Mutational analysis of a nanobody designed against a GCN5-related N-acetyltransferase

Target, a GCN5-related N-acetyltransferase from Bacillota: MNKGLGAPHFFTNRLYIRPIEWKDIDDFFNVCSQREVTQYLTFNPHEYLSDTHRVIENMMRAYSMGQSVNFAIVLKSTNHLIGSASLTFNYVNRSAEVGYLLDAKYWNQGYMSEAIQALIEVAFNYYRVEFLYAKHIVENIASQKIIEKMHFKKIRVQEQSYIKNQHIYSIVEYILPKDVYFMNKK

Starting nanobody, numbered sequentially rather than by an antibody scheme: QVKLQQSGGGLVQPGGSLRLSCAASESITTEYVWGWYRQAPGNQRELVATINSKGYTAYADSVKGRFTISRDNAKNTVYLQMNNLEPGDTAVYYCNLFAMVRRSSTKDYWGQGTQVTVSS

Computed backbone of the complex, before any changes:
């Protein structure tokens, strides 16, 4: 069968980032069950461990099909998963969309920026993509700040394009060309 | 300092075609990204198309299949071929270049804009 994309293990100052594994299910459930974490994401808080099991099962399947890779964001000091990040690939134009979430306990401490910066470099250097996409619900200011800090360029605002729990949201879409990222680092 | 000279806009009937050009005043390094953006009155500027130095492209969904971005490295020029134009394509179109240029800390360059009007 397809050998998949490969999924590297990598480190930052405070984080160990590796492919998500079944052993992560309890920590991942604790993150995904938080209302504030899921508030601006495409799913509602997990209520049962079986909700999280199904998500991990889908992640494993998507990886085996070459569609995406999902990483555990592990805090070195505790060896616990505190969040996740993903790349979803589009092979037509050599691009990927970045997704991420973080335990609310660790917000505003630079962890997500630290993880996303490393993930971007893995996407460009390991997976050899040429463009990254990101998006967020307009009201998700925390995500906006991370995306802008990484030099993503706004594509558009898709007004009233997303419905969750009978609310209608606008989505901001961004692109990061590889060369823009690396030229801004210099 | 780099200047971007735009040309090729105008008035066209629905279903028609236009080609926009944008030339840089100086030779560009081997690493660059060209883009075309557009802005209609009352709207935010939006990305239409982009092309990198390796020739990979990305397009807004609203223009896929109708617009083609290309470049000519020898002329330091980017093009936007716009086919099957619709009234919704009416906007000011801006070329954008992101590149390292000697003697400048600025990497992000914009053309002055070119009006495209699609009218019945």
């Amino acid at each position: 069968m397809n050998k998949g994309l490969g999924a590297p293990h990598f480190f930052t100052n405070r984080l160990y980032i590796r492919p998500i594994e079944w052993k992560d299910i309890d920590d991942f459930f604790n993150v995904c069950s938080q209302r504030e974490v899921t508030q601006y994401l495409t799913f509602n808080p997990h209520e049962y461990l079986s909700d999280t099991h199904r998500v991990i099962e889908n992640m494993m399947r998507a990886y085996s099909m070459g569609q995406s890779v999902n990483f555990a964001i592990v805090l070195k000091s505790t060896n616990h998963l505190i969040g996740s990040a993903s790349l979803t690939f589009n092979y037509v134009n050599r691009s990927a969309e970045v997704g991420y979430l973080l335990d609310a306990k660790y917000w505003n401490q630079g962890y997500m920026s630290e993880a996303i910066q490393a993930l971007i470099e893995v996407a460009f250097n390991y997976y050899r993509v040429e463009f990254l996409y990101a998006k967020h619900i307009v009201e998700n200011i925390a995500s906006q700040k991370i995306i802008e800090k990484m030099h993503f360029k706004k594509i558009r605002v898709q007004e009233q394009s997303y419905i969750k729990n009978q609310h209608i949201y606008s989505i901001v879409e961004y692109i990061l060309p590889k060369d823009v990222y690396f030229m801004n680092k210099k | 300092q780099v200047k971007l000279q735009q040309s090729g806009g105008g008035l066209v009937q629905p279903g028609g075609s236009l080609r926009l050009s944008c030339a840089a005043s100086e030779s560009i390094t081997t690493e660059y990204v060209w883009g075309w953006y557009r802005q209609a009155p009352g709207n935010q500027r939006e990305l239409v198309a982009t092309i990198n130095s390796k020739g990979y492209t990305a397009y807004a969904d609203s223009v896929k299949g109708r617009f083609t971005i290309s470049r000519d490295n020898a002329k330091n020029t980017v093009y936007l071929q716009m086919n099957n134009l619709e009234p919704g394509d009416t906007a000011v179109y801006y070329c954008n270049l992101f590149a390292m240029v000697r003697r400048s800390s600025t990497k992000d360059y914009w053309g002055q804009g070119t009006q495209v009007t699609v009218s019945s």

All structures and binding effects described here were predicted computationally, not measured.

(1) The F98Y variant was built from the starting design, the first incumbent, and was predicted to be a much weaker binder. In CDR3, F98 had packed against target helix residues V180, M183 and N184. Tyrosine added only a hydroxyl group, yet the variant had no reliable bound pose, leaving the cause unresolved. The starting design was retained.

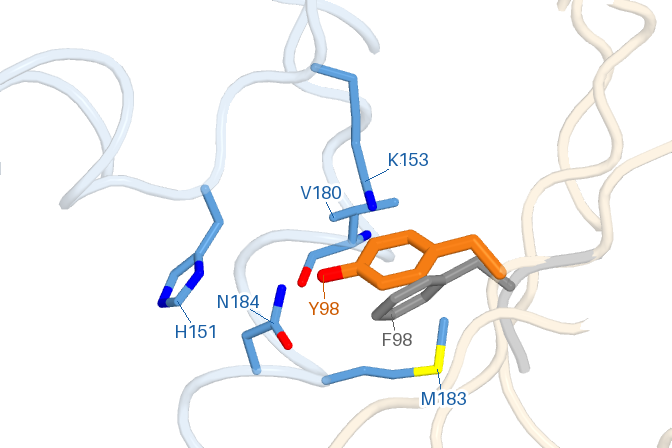
F98Y overlaid on the earlier design's pose near target H151, K153, V180, M183 and N184, with the old side chain in gray, the new one in orange and target residues in blue. Here and below, any dashes link polar atoms that lie close in one sampled model; the text counts only contacts that most of the models share.

(2) The N52Q variant was predicted to perform far worse against the target than the incumbent. N52, in CDR2, had formed a hydrogen bond with target E130. Glutamine carries the same amide one carbon farther out, which may have been a poor fit in this background, but no dependable pose was available to confirm this. The mutation was set aside.

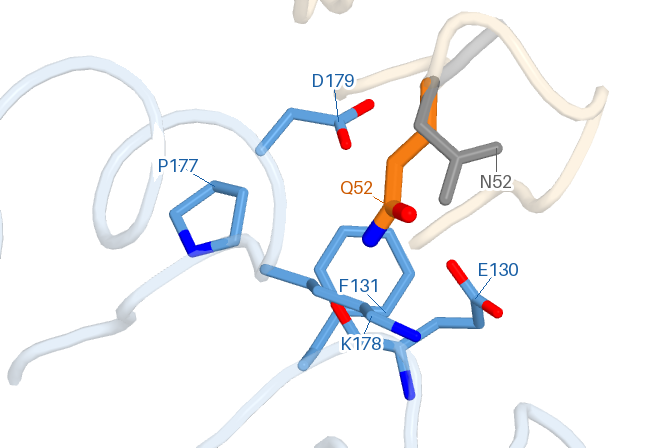
N52Q overlaid on the earlier design's pose, with target E130, F131, P177, K178 and D179.

(3) Versus the incumbent, the N52Q/A58W/F98Y variant was probably the stronger binder, according to the prediction. A58, in CDR2, had only grazed target N93, Y133 and I175. W58 packed against target F131, Y133, I155 and I175 and hydrogen-bonded to Y133, consistent with a large ring covering a hydrophobic strand surface that alanine had left open. Q52 hydrogen-bonded to the target backbone at E130, K178 and D179 and lay against P177 and D179. Y98 kept contact with target V180 and M183, reached K153 and hydrogen-bonded to N184.

Elsewhere, binder S53 gained a backbone hydrogen bond to target D179, and binder K107 a hydrogen bond to target N184. Salt bridges from binder E31 and K54 to target K186 and E130, respectively, were lost, as was the packing of binder T50 on target F131. Since the other two mutations had each been unfavorable alone, W58 may have stabilized a pose that accommodated them, although A58W was not tested by itself. All three were carried forward in the new incumbent.

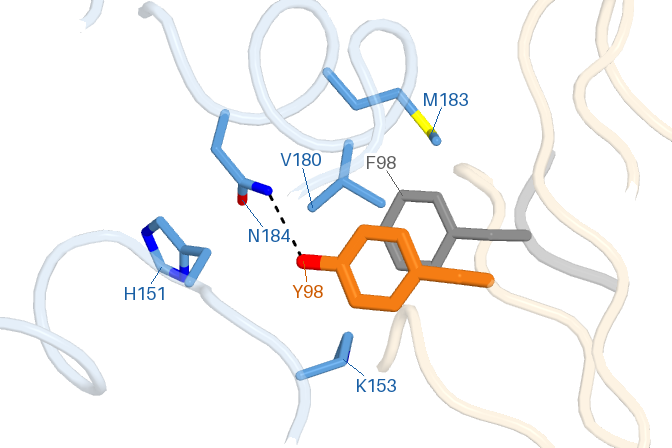
F98Y with target H151, K153, V180, M183 and N184.

(4) The A99Y variant, built from this triple mutant, was predicted to be neither stronger nor weaker. Both alanine and tyrosine at this CDR3 position made only marginal contact with target M183, so the added ring apparently found little surface to bury. The incumbent was unchanged.

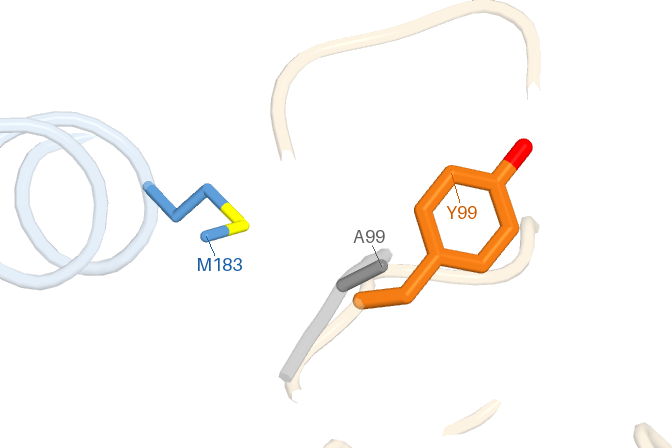
A99Y with target M183.

(5) In the predictions, the S53D/Y56I/W58I variant performed far worse than the incumbent. The three CDR2 residues had all contacted the target: S53 hydrogen-bonded to D179, Y56 packed against E130 and F131, and W58 covered the hydrophobic strand patch. No credible pose emerged for the variant. Placing aspartate beside target D179 and removing two aromatic rings were both plausible liabilities, but their effects could not be separated. None of the mutations was kept.

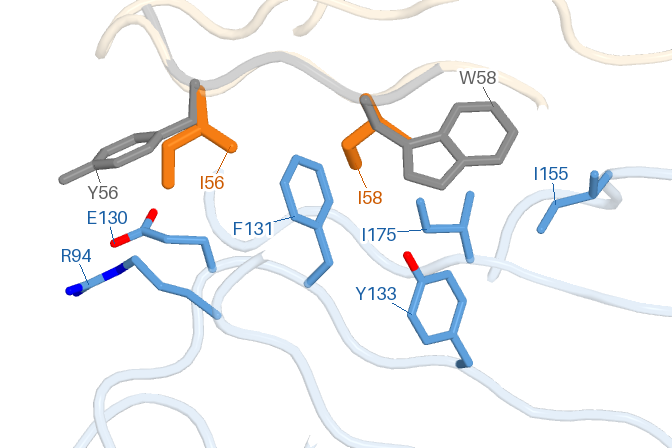
W58I and Y56I overlaid on the earlier design's pose, with target R94, E130, F131, Y133, I155 and I175.

(6) Relative to the incumbent, the Q52I variant was expected to be a much weaker binder. Q52 had directed its amide toward the target backbone at E130, K178 and D179, whereas the variant could not be placed with confidence. A branched, nonpolar side chain may have crowded these polar groups while offering them no bonding partner. Glutamine was retained.

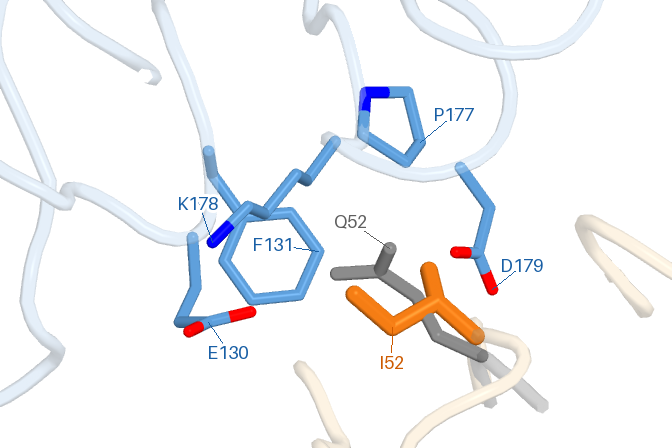
Q52I overlaid on the earlier design's pose, with target E130, F131, P177, K178 and D179.

(7) The Y32F/V33N/Y56S variant was derived from the incumbent and was modelled as binding far more weakly. In CDR1, Y32 had only brushed target D179 and M183, while V33 had packed against P177 and V180. In CDR2, Y56 had rested on target E130 and F131. The variant gave no trustworthy pose. Polar asparagine may have suited the proline and valine surface poorly, and serine may have been too short to reach F131, but no mutation was isolated. The variant was discarded.

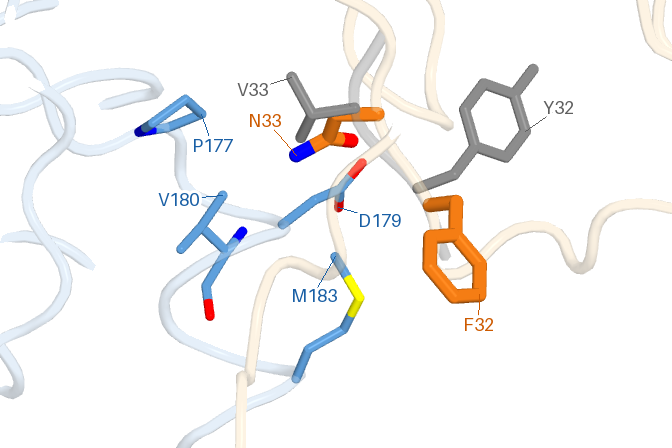
V33N and Y32F overlaid on the earlier design's pose, with target P177, D179, V180 and M183.

(8) Against the target, the Q52D/W58T/Y98R variant had a far worse predicted performance than the incumbent. It replaced the amide that bonded to the target backbone, the ring on the strand patch and the ring on the helix, and no convincing pose remained. Aspartate near target E130 and D179, arginine near target K153 and the small size of threonine could each have contributed. The incumbent was kept.

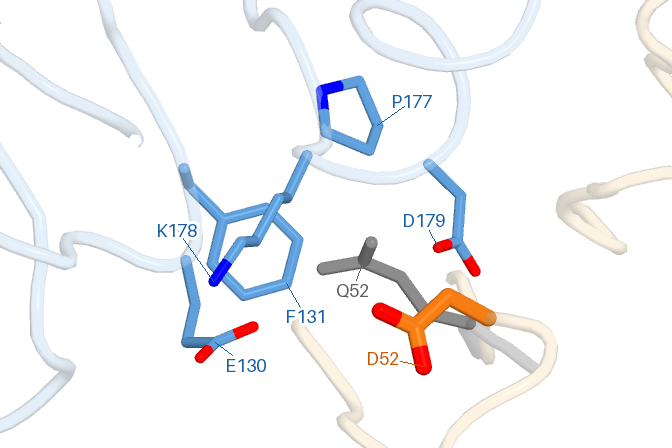
Q52D overlaid on the earlier design's pose, with target E130, F131, P177, K178 and D179.

(9) Versus the incumbent, the Y32K variant was predicted to be the stronger binder. Like the tyrosine it replaced, K32 in CDR1 lay at the edge of the interface, scarcely contacting target D179 and M183. The only added contact was between binder Y56 and target R94. A positive charge near D179 may have helped at a distance, but the direct contacts did not explain the gain. Y32K was incorporated into the incumbent.

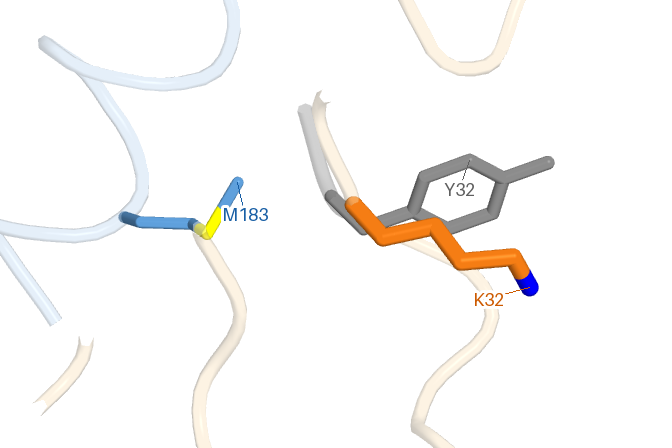
Y32K with target M183.

(10) The E31Q variant was built from the updated incumbent, and its computed binding was about the same. E31, in CDR1, had formed a salt bridge with target K186 in that model, whereas neutral Q31 packed against target M183. Binder T106 gained packing on target M183 and a hydrogen bond to N184, while binder V33 lost contact with target P177. These changes may have offset one another, and the salt bridge appeared dispensable. E31 was retained.

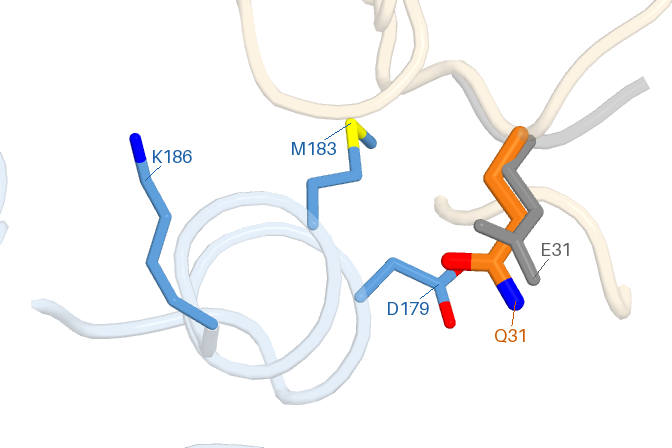
E31Q with target D179, M183 and K186.

(11) The V33I/Y98H/D108T variant was predicted to perform much worse than the incumbent. Previously, V33 had packed against target P177 and V180, Y98 had engaged V180, M183 and N184, and D108 in CDR3 had formed a salt bridge with target K153. The variant adopted a different pose, with I33 against target L49 and H53, H98 against target I25 and D26, and both H98 and T108 hydrogen-bonded to D26. The move suggested that the mutations together had weakened the hold on the original site, though none could be singled out. The variant was not carried forward.

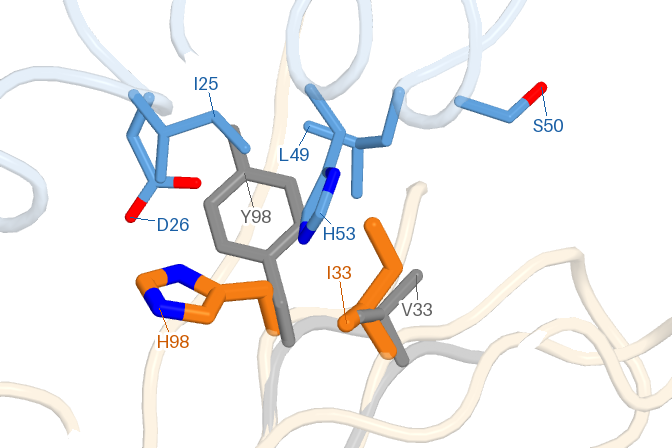
Y98H and V33I, with the old binder overlaid on the new pose, near target I25, D26, L49, S50 and H53.

(12) Compared with the incumbent, the W58V variant was predicted to be the weaker binder. Valine still packed against target F131 and I175, but lost the tryptophan's packing on Y133 and I155 and its hydrogen bond to Y133. A new contact between binder V33 and target D179 evidently did not compensate. This single mutation indicated that hydrophobicity alone was insufficient at position 58, and that the breadth of the indole ring, and perhaps its hydrogen bond, mattered. W58 was kept.

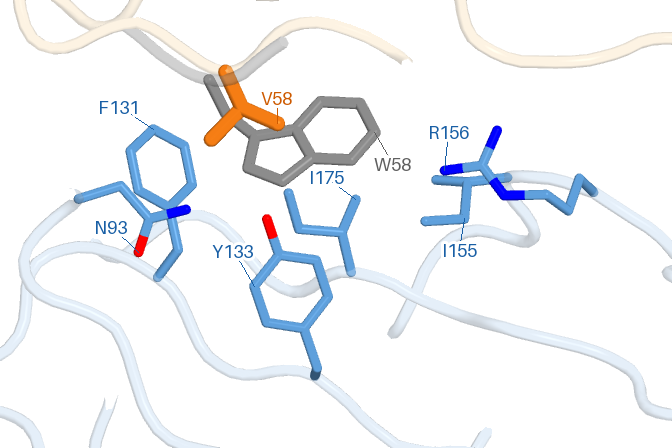
W58V with target N93, F131, Y133, I155, R156 and I175.

(13) The Y56K variant, made from the incumbent, was modelled as the stronger binder. Y56 had packed against target R94, E130 and F131, and K56 kept the latter two contacts. Its long aliphatic segment could plausibly replace the ring against F131 while bringing a positive charge near E130, although no salt bridge was seen. Binder T106 gained contact with target M183, while binder V33, Q52 and M100 lost packing on target P177, F131 and M183, respectively. The contacts alone therefore did not account for the improvement. This variant became the incumbent.

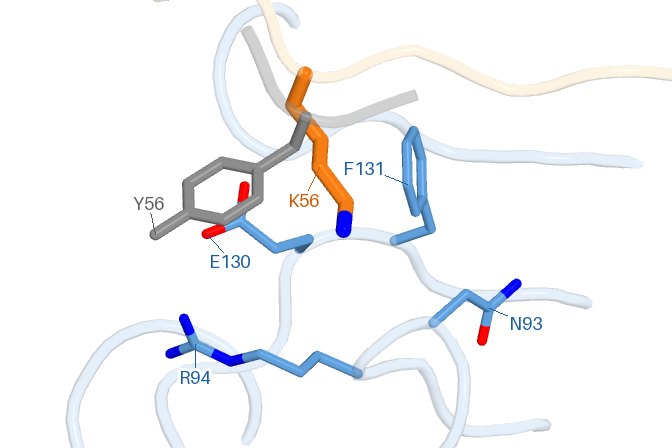
Y56K with target N93, R94, E130 and F131.

(14) The predicted performance of the Q52D/T57A/M100F variant was far below that of the incumbent. D52 still lay against target D179, but lacked glutamine's hydrogen bonds to the target backbone and placed a negative charge close to E130 and D179. Position 57 in CDR2 remained marginal to target F131. In CDR3, F100 packed on target M183, where M100 had made no stable contact. Binder Q44 gained a hydrogen bond to target K154, and binder E31 lost packing on target M183. Charge repulsion at position 52 was the most plausible cause, though it was not isolated. The mutations were dropped.

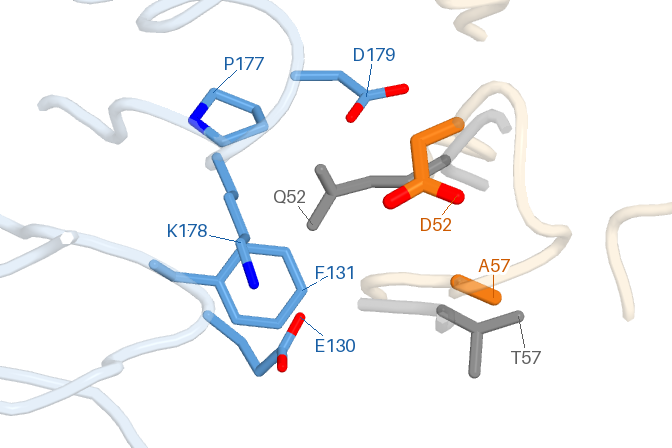
Q52D and T57A with target E130, F131, P177, K178 and D179.

(15) Versus the incumbent, the Q52H variant was expected to bind much more weakly. H52 packed against target F131, P177 and D179 but made none of glutamine's hydrogen bonds to the backbone, and binder V33 lost contact with target V180. The rigid ring may have occupied this polar site without satisfying it, disturbing nearby packing. Q52 was again retained.

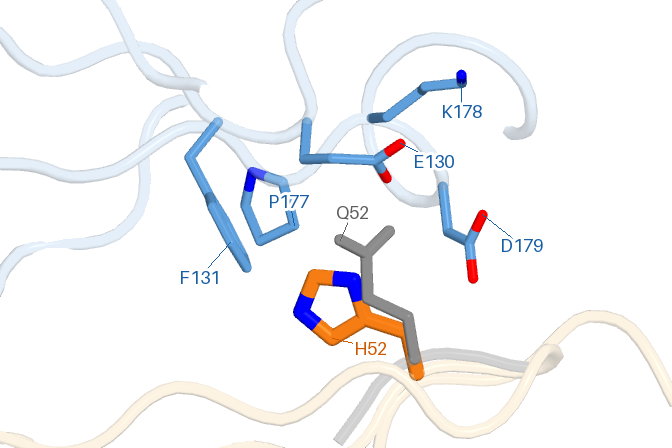
Q52H with target E130, F131, P177, K178 and D179.

(16) The Q52G variant was built from the incumbent and was predicted to bind about equally well. Glycine lost the hydrogen bonds to the target backbone and only skimmed D179. Binder M100 gained packing on target M183 and binder T106 a hydrogen bond to target N184, while binder W58 lost packing on target Y133. Glutamine's hydrogen bonds were thus not essential, suggesting that isoleucine and histidine had been costly mainly because they fitted poorly. The incumbent remained in place.

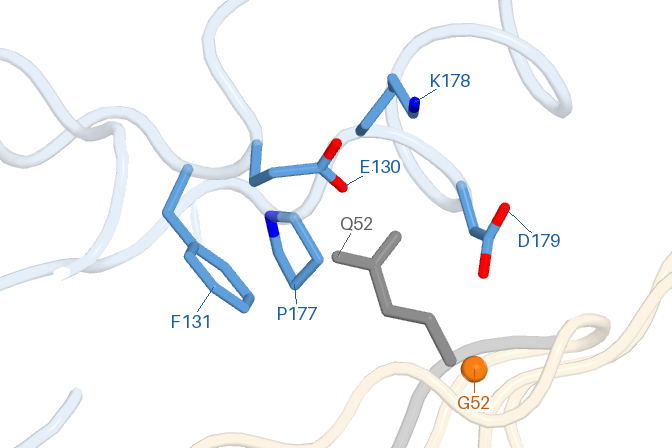
Q52G with target E130, F131, P177, K178 and D179.

The best design overall was variant 13, which carried Y32K/N52Q/Y56K/A58W/F98Y. It had a confidently modelled interface and was predicted to bind far better than the starting nanobody.

Final sequence: QVKLQQSGGGLVQPGGSLRLSCAASESITTEKVWGWYRQAPGNQRELVATIQSKGKTWYADSVKGRFTISRDNAKNTVYLQMNNLEPGDTAVYYCNLYAMVRRSSTKDYWGQGTQVTVSS

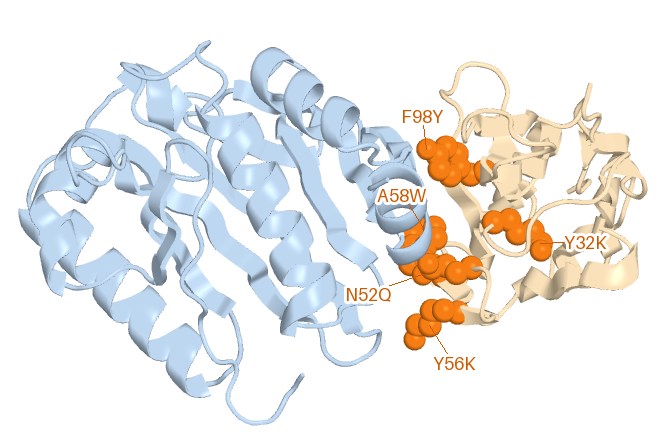
The whole final complex, with the target in pale blue, the binder in pale orange and the side chains that differ from the start as orange spheres.

The predictions favored a binder that covered both the target's hydrophobic strand surface and its C-terminal helix. On the strands, they favored a broad aromatic residue, W58, across target F131, Y133, I155 and I175. On the helix, binder V33 packed against target V180, and Y98 packed against V180 and M183 and hydrogen-bonded to N184, although tyrosine was favorable only in combination with Q52 and W58. Near the acidic target residues E130 and D179, lysine was preferred to tyrosine at binder positions 56 and 32. Position 52 accepted either glutamine, bonded to the target backbone, or glycine.

Supporting contacts, not tested individually, included binder S53 hydrogen-bonded to target D179, binder D108 paired with target K153, and framework L47 joined to target I155 by packing and a backbone hydrogen bond. The tested mutations at binder positions 31 and 99 made little difference. The predictions argued against shrinking W58, against isoleucine or histidine at position 52 and, less certainly, against aspartate at 52 or 53, beside the target's own negative charges.